# Minibinder variants against a DUF2059 domain-containing protein

A phenylalanine stands out among the methionines, leucines and isoleucines of a largely helical site on the target, a DUF2059 domain-containing protein from Alteromonadales. Variants of a 73-residue minibinder were compared at this site.

Target sequence: MKKTLLLLMSLSLFACSSTPPKLDANEEFERLYVALGMEEILSSFGGEINISPEKLFSEMLSDLPENQKRIFIESMSSKIMTDPINVNAAKVVFRTKLLSLLTAEELKIAADFYSSNVGLKAHRAIIEAEVAVSESLD

Starting binder sequence: MSRAAVRREFRKRAEAQGLEELLVRKDGLEDRLVDAGADFFDEHPEWEADPEASAVVFDTLVEVFRRQRRRAA

All structures and binding changes were computational predictions, not measurements. Each candidate was made from, and compared with, the reference, meaning the best design at that point. Residues belong to the binder unless labelled as the target's.

## 1. E21R

The candidate carrying E21R was predicted to bind about as tightly as the starting reference. Neither side chain on helix 2 steadily contacted the target, which may explain why charge reversal was tolerated. The edit was not kept.

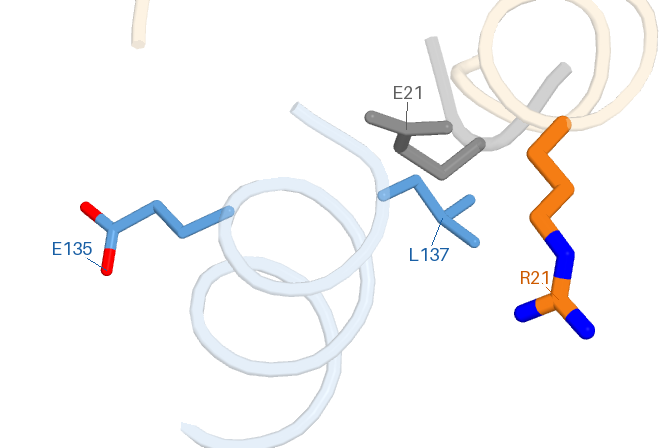
E21R is shown with the old side chain gray, the new one orange, and target E135 and L137 blue. Dashes in these pictures mark polar contacts in a single prediction; the text counts only contacts that most of the models share.

## 2. E43D/R71A

Relative to the reference, E43D/R71A lowered predicted affinity and was dropped. E43 had hydrogen-bonded to target S75 and formed a salt bridge with target K79, whereas R71 had no stable partner. The shorter aspartate may have lacked the reach, but the candidate could not be placed reliably.

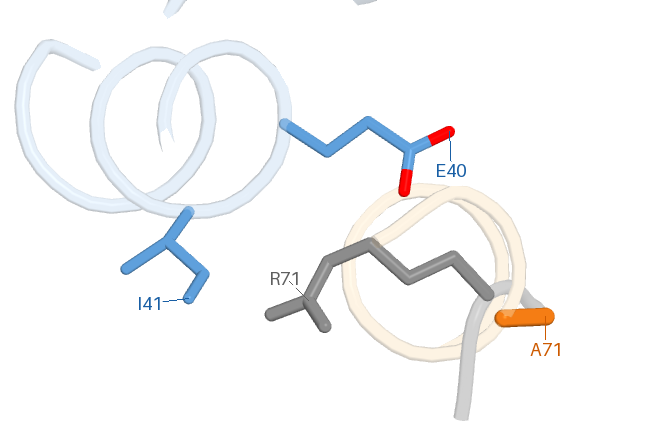
R71A is overlaid on the reference pose with target E40 and I41.

## 3. F40D

Were F40D adopted, the target would be held more weakly, according to the prediction. F40, on helix 3, had rested against target F72, S75, M76 and K79. No dependable pose emerged, plausibly because a carboxylate is costly to bury in this largely nonpolar patch. F40 stayed.

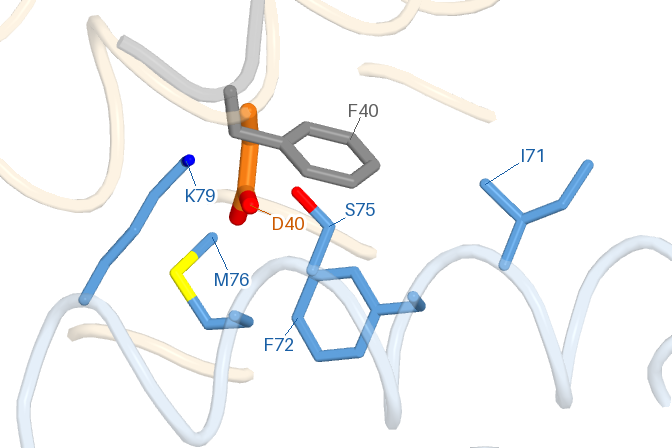
F40D is overlaid on the reference pose with target F72, M76 and K79.

## 4. R32Y/V64L/R67F

With R32Y/V64L/R67F, the binder was expected to bind less avidly, and the reference stood. R32 had hydrogen-bonded to target T82 and the backbone of target G47 and I80. V64 and R67 had touched target L56, with R67 also pairing with target E59. Aromatic rings could hardly replace arginine's polar bonds, although the pose was uncertain and no edit was isolated.

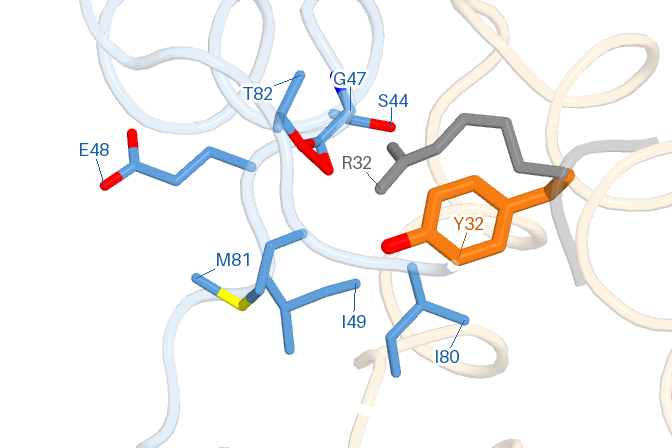
R32Y is overlaid on the reference pose with target G47, I80 and T82.

## 5. D39E

Evaluation of D39E gave a binder computed to be about as tight as the reference. Both acids lay against target K79 from helix 3, so the extra methylene apparently added little. D39 was retained.

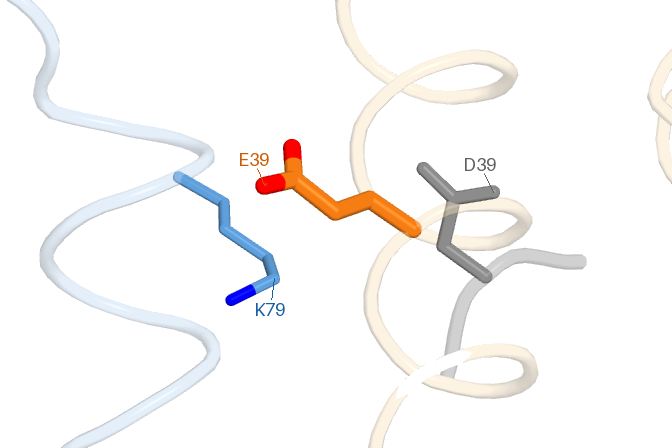
D39E is shown with target K79.

## 6. R71L

R71L kept predicted affinity near baseline and was not carried forward. Leucine gave this previously unengaged loop position a contact with target N50, but a polar partner probably offered little hydrophobic benefit.

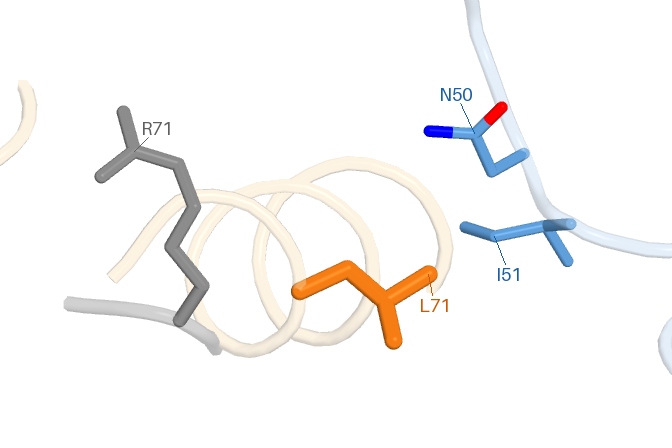
R71L is shown with target N50 and I51, the old binder overlaid on the new pose.

## 7. E43A/R67T

Adopting E43A/R67T would have weakened the modelled hold on the target, so the reference remained. Alanine could not reproduce E43's bonds to target S75 and K79, and threonine lacked the long arm that R67 had laid against target I51 and L56. Either loss could have mattered; the binding geometry was unresolved.

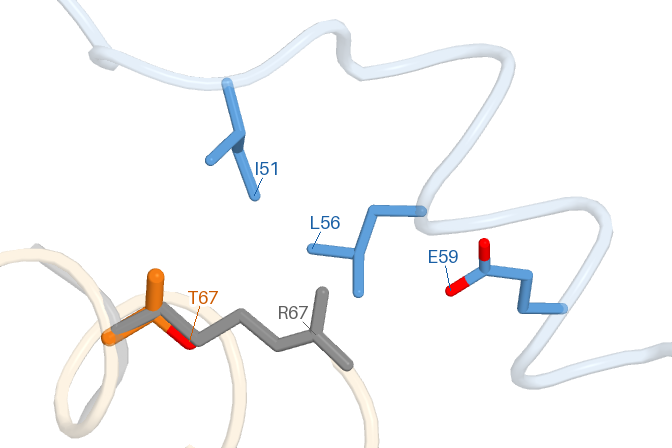
R67T is overlaid on the reference pose with target I51, L56 and E59.

## 8. R8T/D27P/V56A

With R8T/D27P/V56A, the binder was predicted to bind more avidly and became the reference. Neither T8 nor P27 made steady contact, and A56 only grazed target L61, where valine had packed. The pose shifted, bringing T60 against target M60 but breaking R67's salt bridge. These contacts did not explain the gain, though proline may have stiffened the start of helix 3.

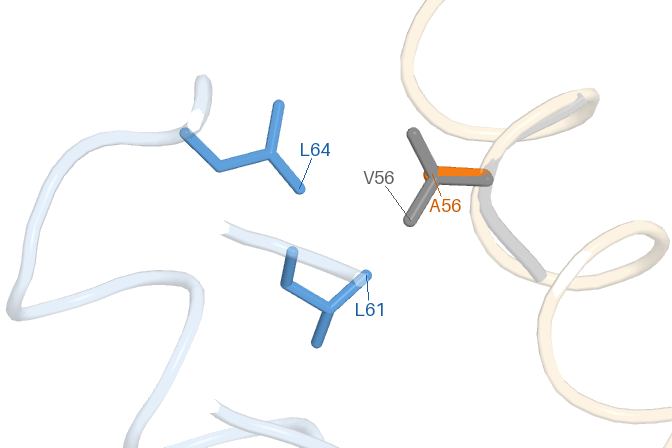
V56A is shown with target L61 and L64, the old binder overlaid on the new pose.

## 9. A36Y/W47Y/A56V

The A36Y/W47Y/A56V candidate was computed to be a looser binder and was set aside. A36 had sat against target K79, and W47, on helix 4, had covered target L64, Q68 and F72. Crowding at 36 or a smaller ring at 47 may have been responsible, but no trustworthy pose was available to check.

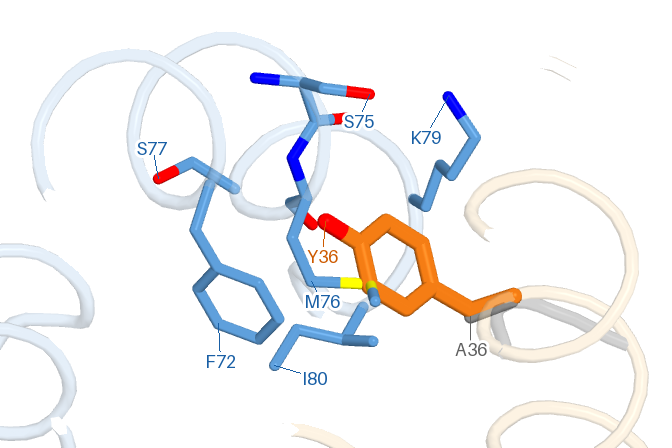
A36Y is overlaid on the reference pose with target M76, K79 and I80.

## 10. E15R

Against the reference, E15R raised predicted affinity greatly and was adopted. Glutamate on helix 1 had made no lasting contact, whereas arginine lay against target V131 and formed a salt bridge with target E135. The pose shifted, and R11 also reached target V131. A long, positive side chain appeared to suit this acidic helix with its nonpolar foothold.

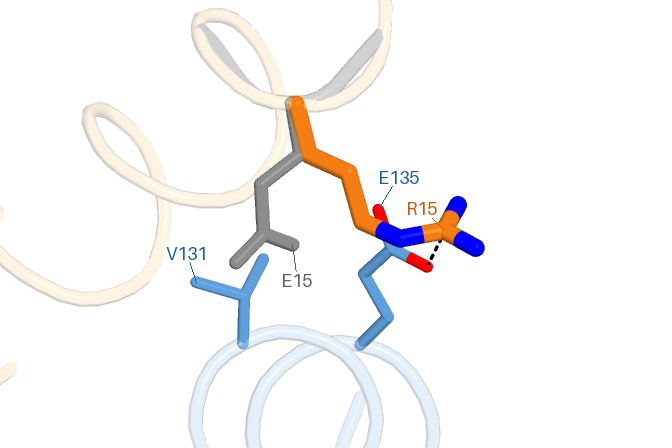
E15R is shown with target V131 and E135, the old binder overlaid on the new pose.

## 11. K26N

Had K26N been adopted, the predicted hold on the target would have been far weaker. The loop lysine had touched target S44 and formed a salt bridge with target E40; asparagine kept only the former. Neighbouring R25 and L29 also lost packing, suggesting that the charge pair anchored this segment. K26 stayed.

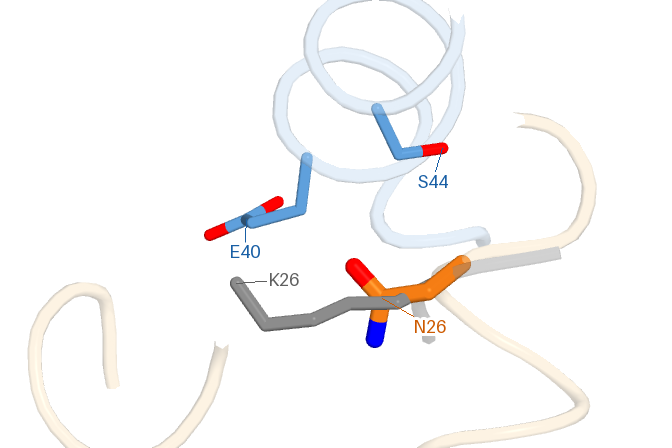
K26N is shown with target E40 and S44.

## 12. T8H/A56M

With T8H/A56M, more avid binding was expected, and both edits were carried forward. T8 had only brushed target S134, while histidine hydrogen-bonded to it and leaned on target E135. On helix 5, methionine extended to target L61 and L64. Both larger side chains plausibly closed gaps, but their contributions were not separated.

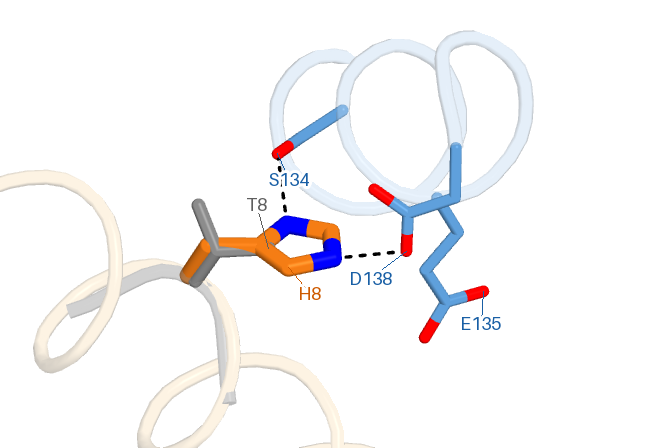
T8H is shown with target S134, E135 and D138.

## 13. L29Y

Evaluation of L29Y gave a far looser predicted binder, which was discarded. Tyrosine on helix 3 preserved the backbone hydrogen bond with target S44 but lost leucine's packing against target I49. K26's salt bridge also disappeared, suggesting that the bulkier ring unsettled the adjacent loop.

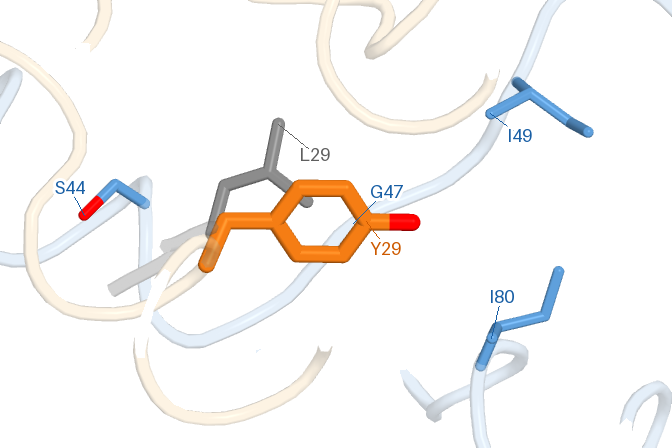
L29Y is shown with target S44, G47, I49 and I80.

## 14. H8R/K26F/D39E

Compared with the reference, H8R/K26F/D39E lowered computed affinity sharply and was rejected. R8 traded histidine's contacts for a salt bridge with target D138, while F26 still touched target E40 but could not pair with its charge. Since D39E had been neutral earlier and K26N unfavorable, losing the lysine was a likely contributor.

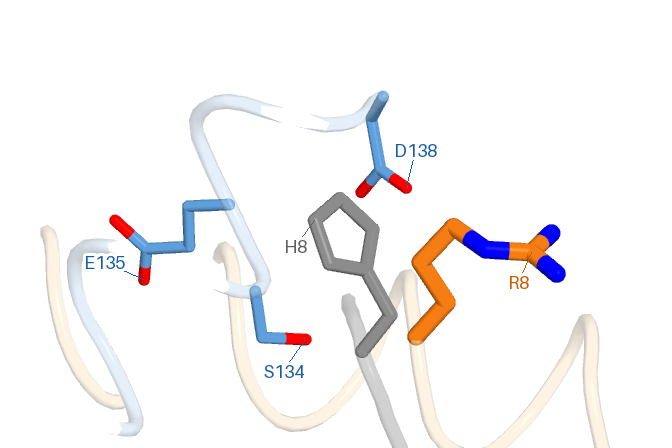
H8R is shown with target S134, E135 and D138.

## 15. G28S/R32T

Were G28S/R32T adopted, the modelled hold would be much weaker, so neither edit was kept. Serine lost glycine's backbone hydrogen bond to target S44. Threonine, probably too short, lost arginine's bonds to target T82 and the backbone of target S44, G46, G47 and I80. The pose shifted, and either edit could have contributed.

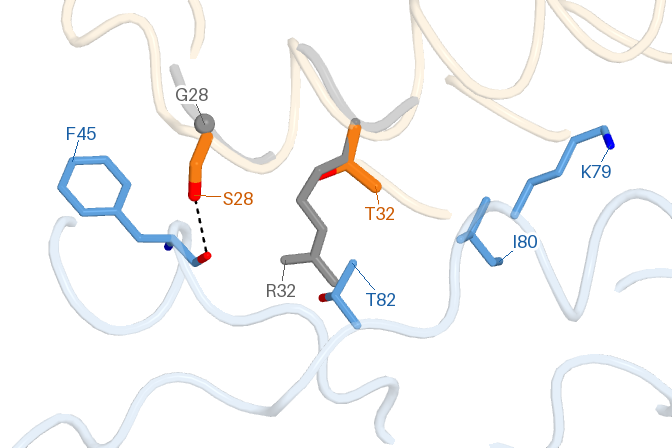
G28S/R32T is shown with target F45, K79, I80 and T82, the old binder overlaid on the new pose.

## 16. R11K/P27D/F40V

With R11K/P27D/F40V, the binder was predicted to bind far less avidly, leaving the reference unchanged. In a shifted pose, position 11 left target V131, position 27 left target I41, and position 40 lost target F72 and S75. Valine may have been too small to replace the ring, consistent with F40D, but the other losses could also have mattered.

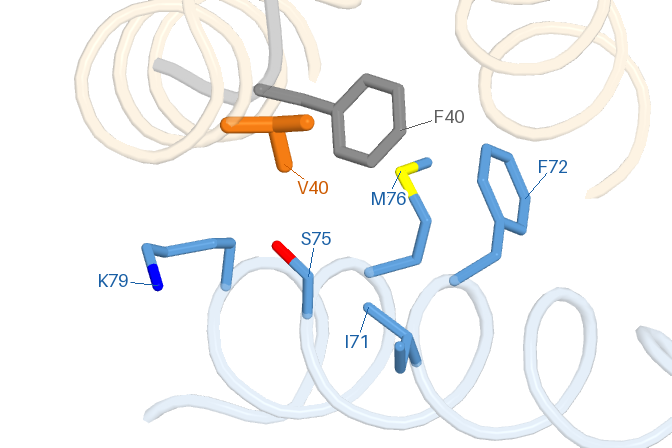
F40V is shown with target F72, S75, M76 and K79.

## 17. R32S/A36M

The R32S/A36M candidate was computed to bind much more loosely and was dropped. Serine presumably could not span R32's hydrogen-bond network, and methionine may have crowded target K79. Both explanations remained tentative because the complex was not modelled with confidence.

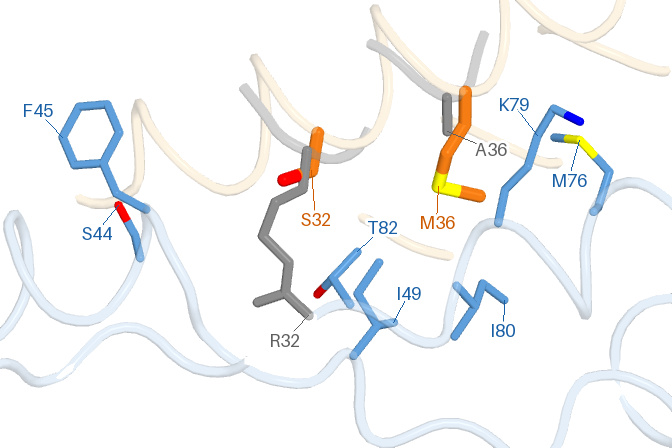
R32S/A36M is shown with target S44, I49, K79, I80 and T82.

## 18. R11W/V57F

With the reference as baseline, R11W/V57F lowered predicted affinity and was not retained. Both rings kept the earlier partners, with W11 adding target E128 and F57 adding target M76. However, R15 lost its salt bridge to target E135 and V24 left target H123, so the added bulk may have displaced more useful contacts.

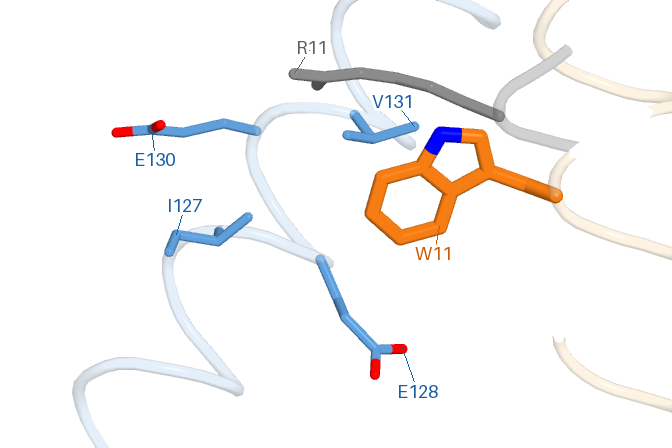
R11W is shown with target I127, E128, E130 and V131.

## Final design and interface preferences

Candidate 12 ranked highest. It differed from the start by R8H/E15R/D27P/V56M and was predicted to bind far more tightly.

Final binder sequence: MSRAAVRHEFRKRARAQGLEELLVRKPGLEDRLVDAGADFFDEHPEWEADPEASAMVFDTLVEVFRRQRRRAA

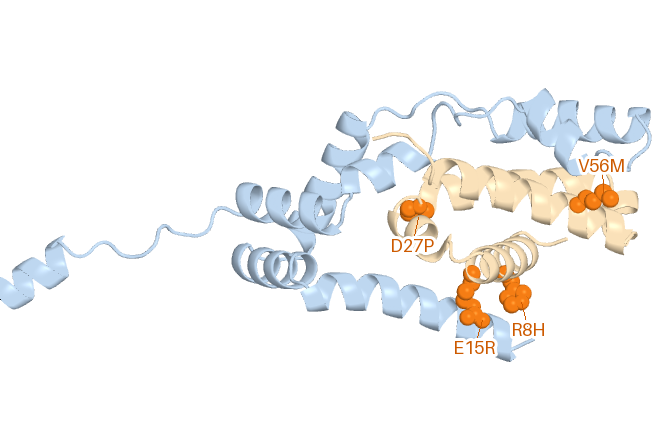
The final complex is shown with the target pale blue, the binder pale orange, and side chains differing from the start as orange spheres.

The predictions favored a nonpolar face, with F40, W47 and V57 around target F72, M56 against target L61 and L64, and L29 on target I49. Around it, they favored long positive side chains opposite acids: R15 for target E135, the clearest single gain, and K26 for target E40. H8, P27, the backbone-binding R32, and E43 opposite target K79 were also preferred, though only in combined edits.

The predictions disfavored an acid at 40, tyrosine at 29 and loss of charge at 26. With less certain attribution, they also disfavored replacing R32, shortening E43, and adding bulk at 11, 36 or 57. The single edits tried at 21, 39 and 71 made little difference.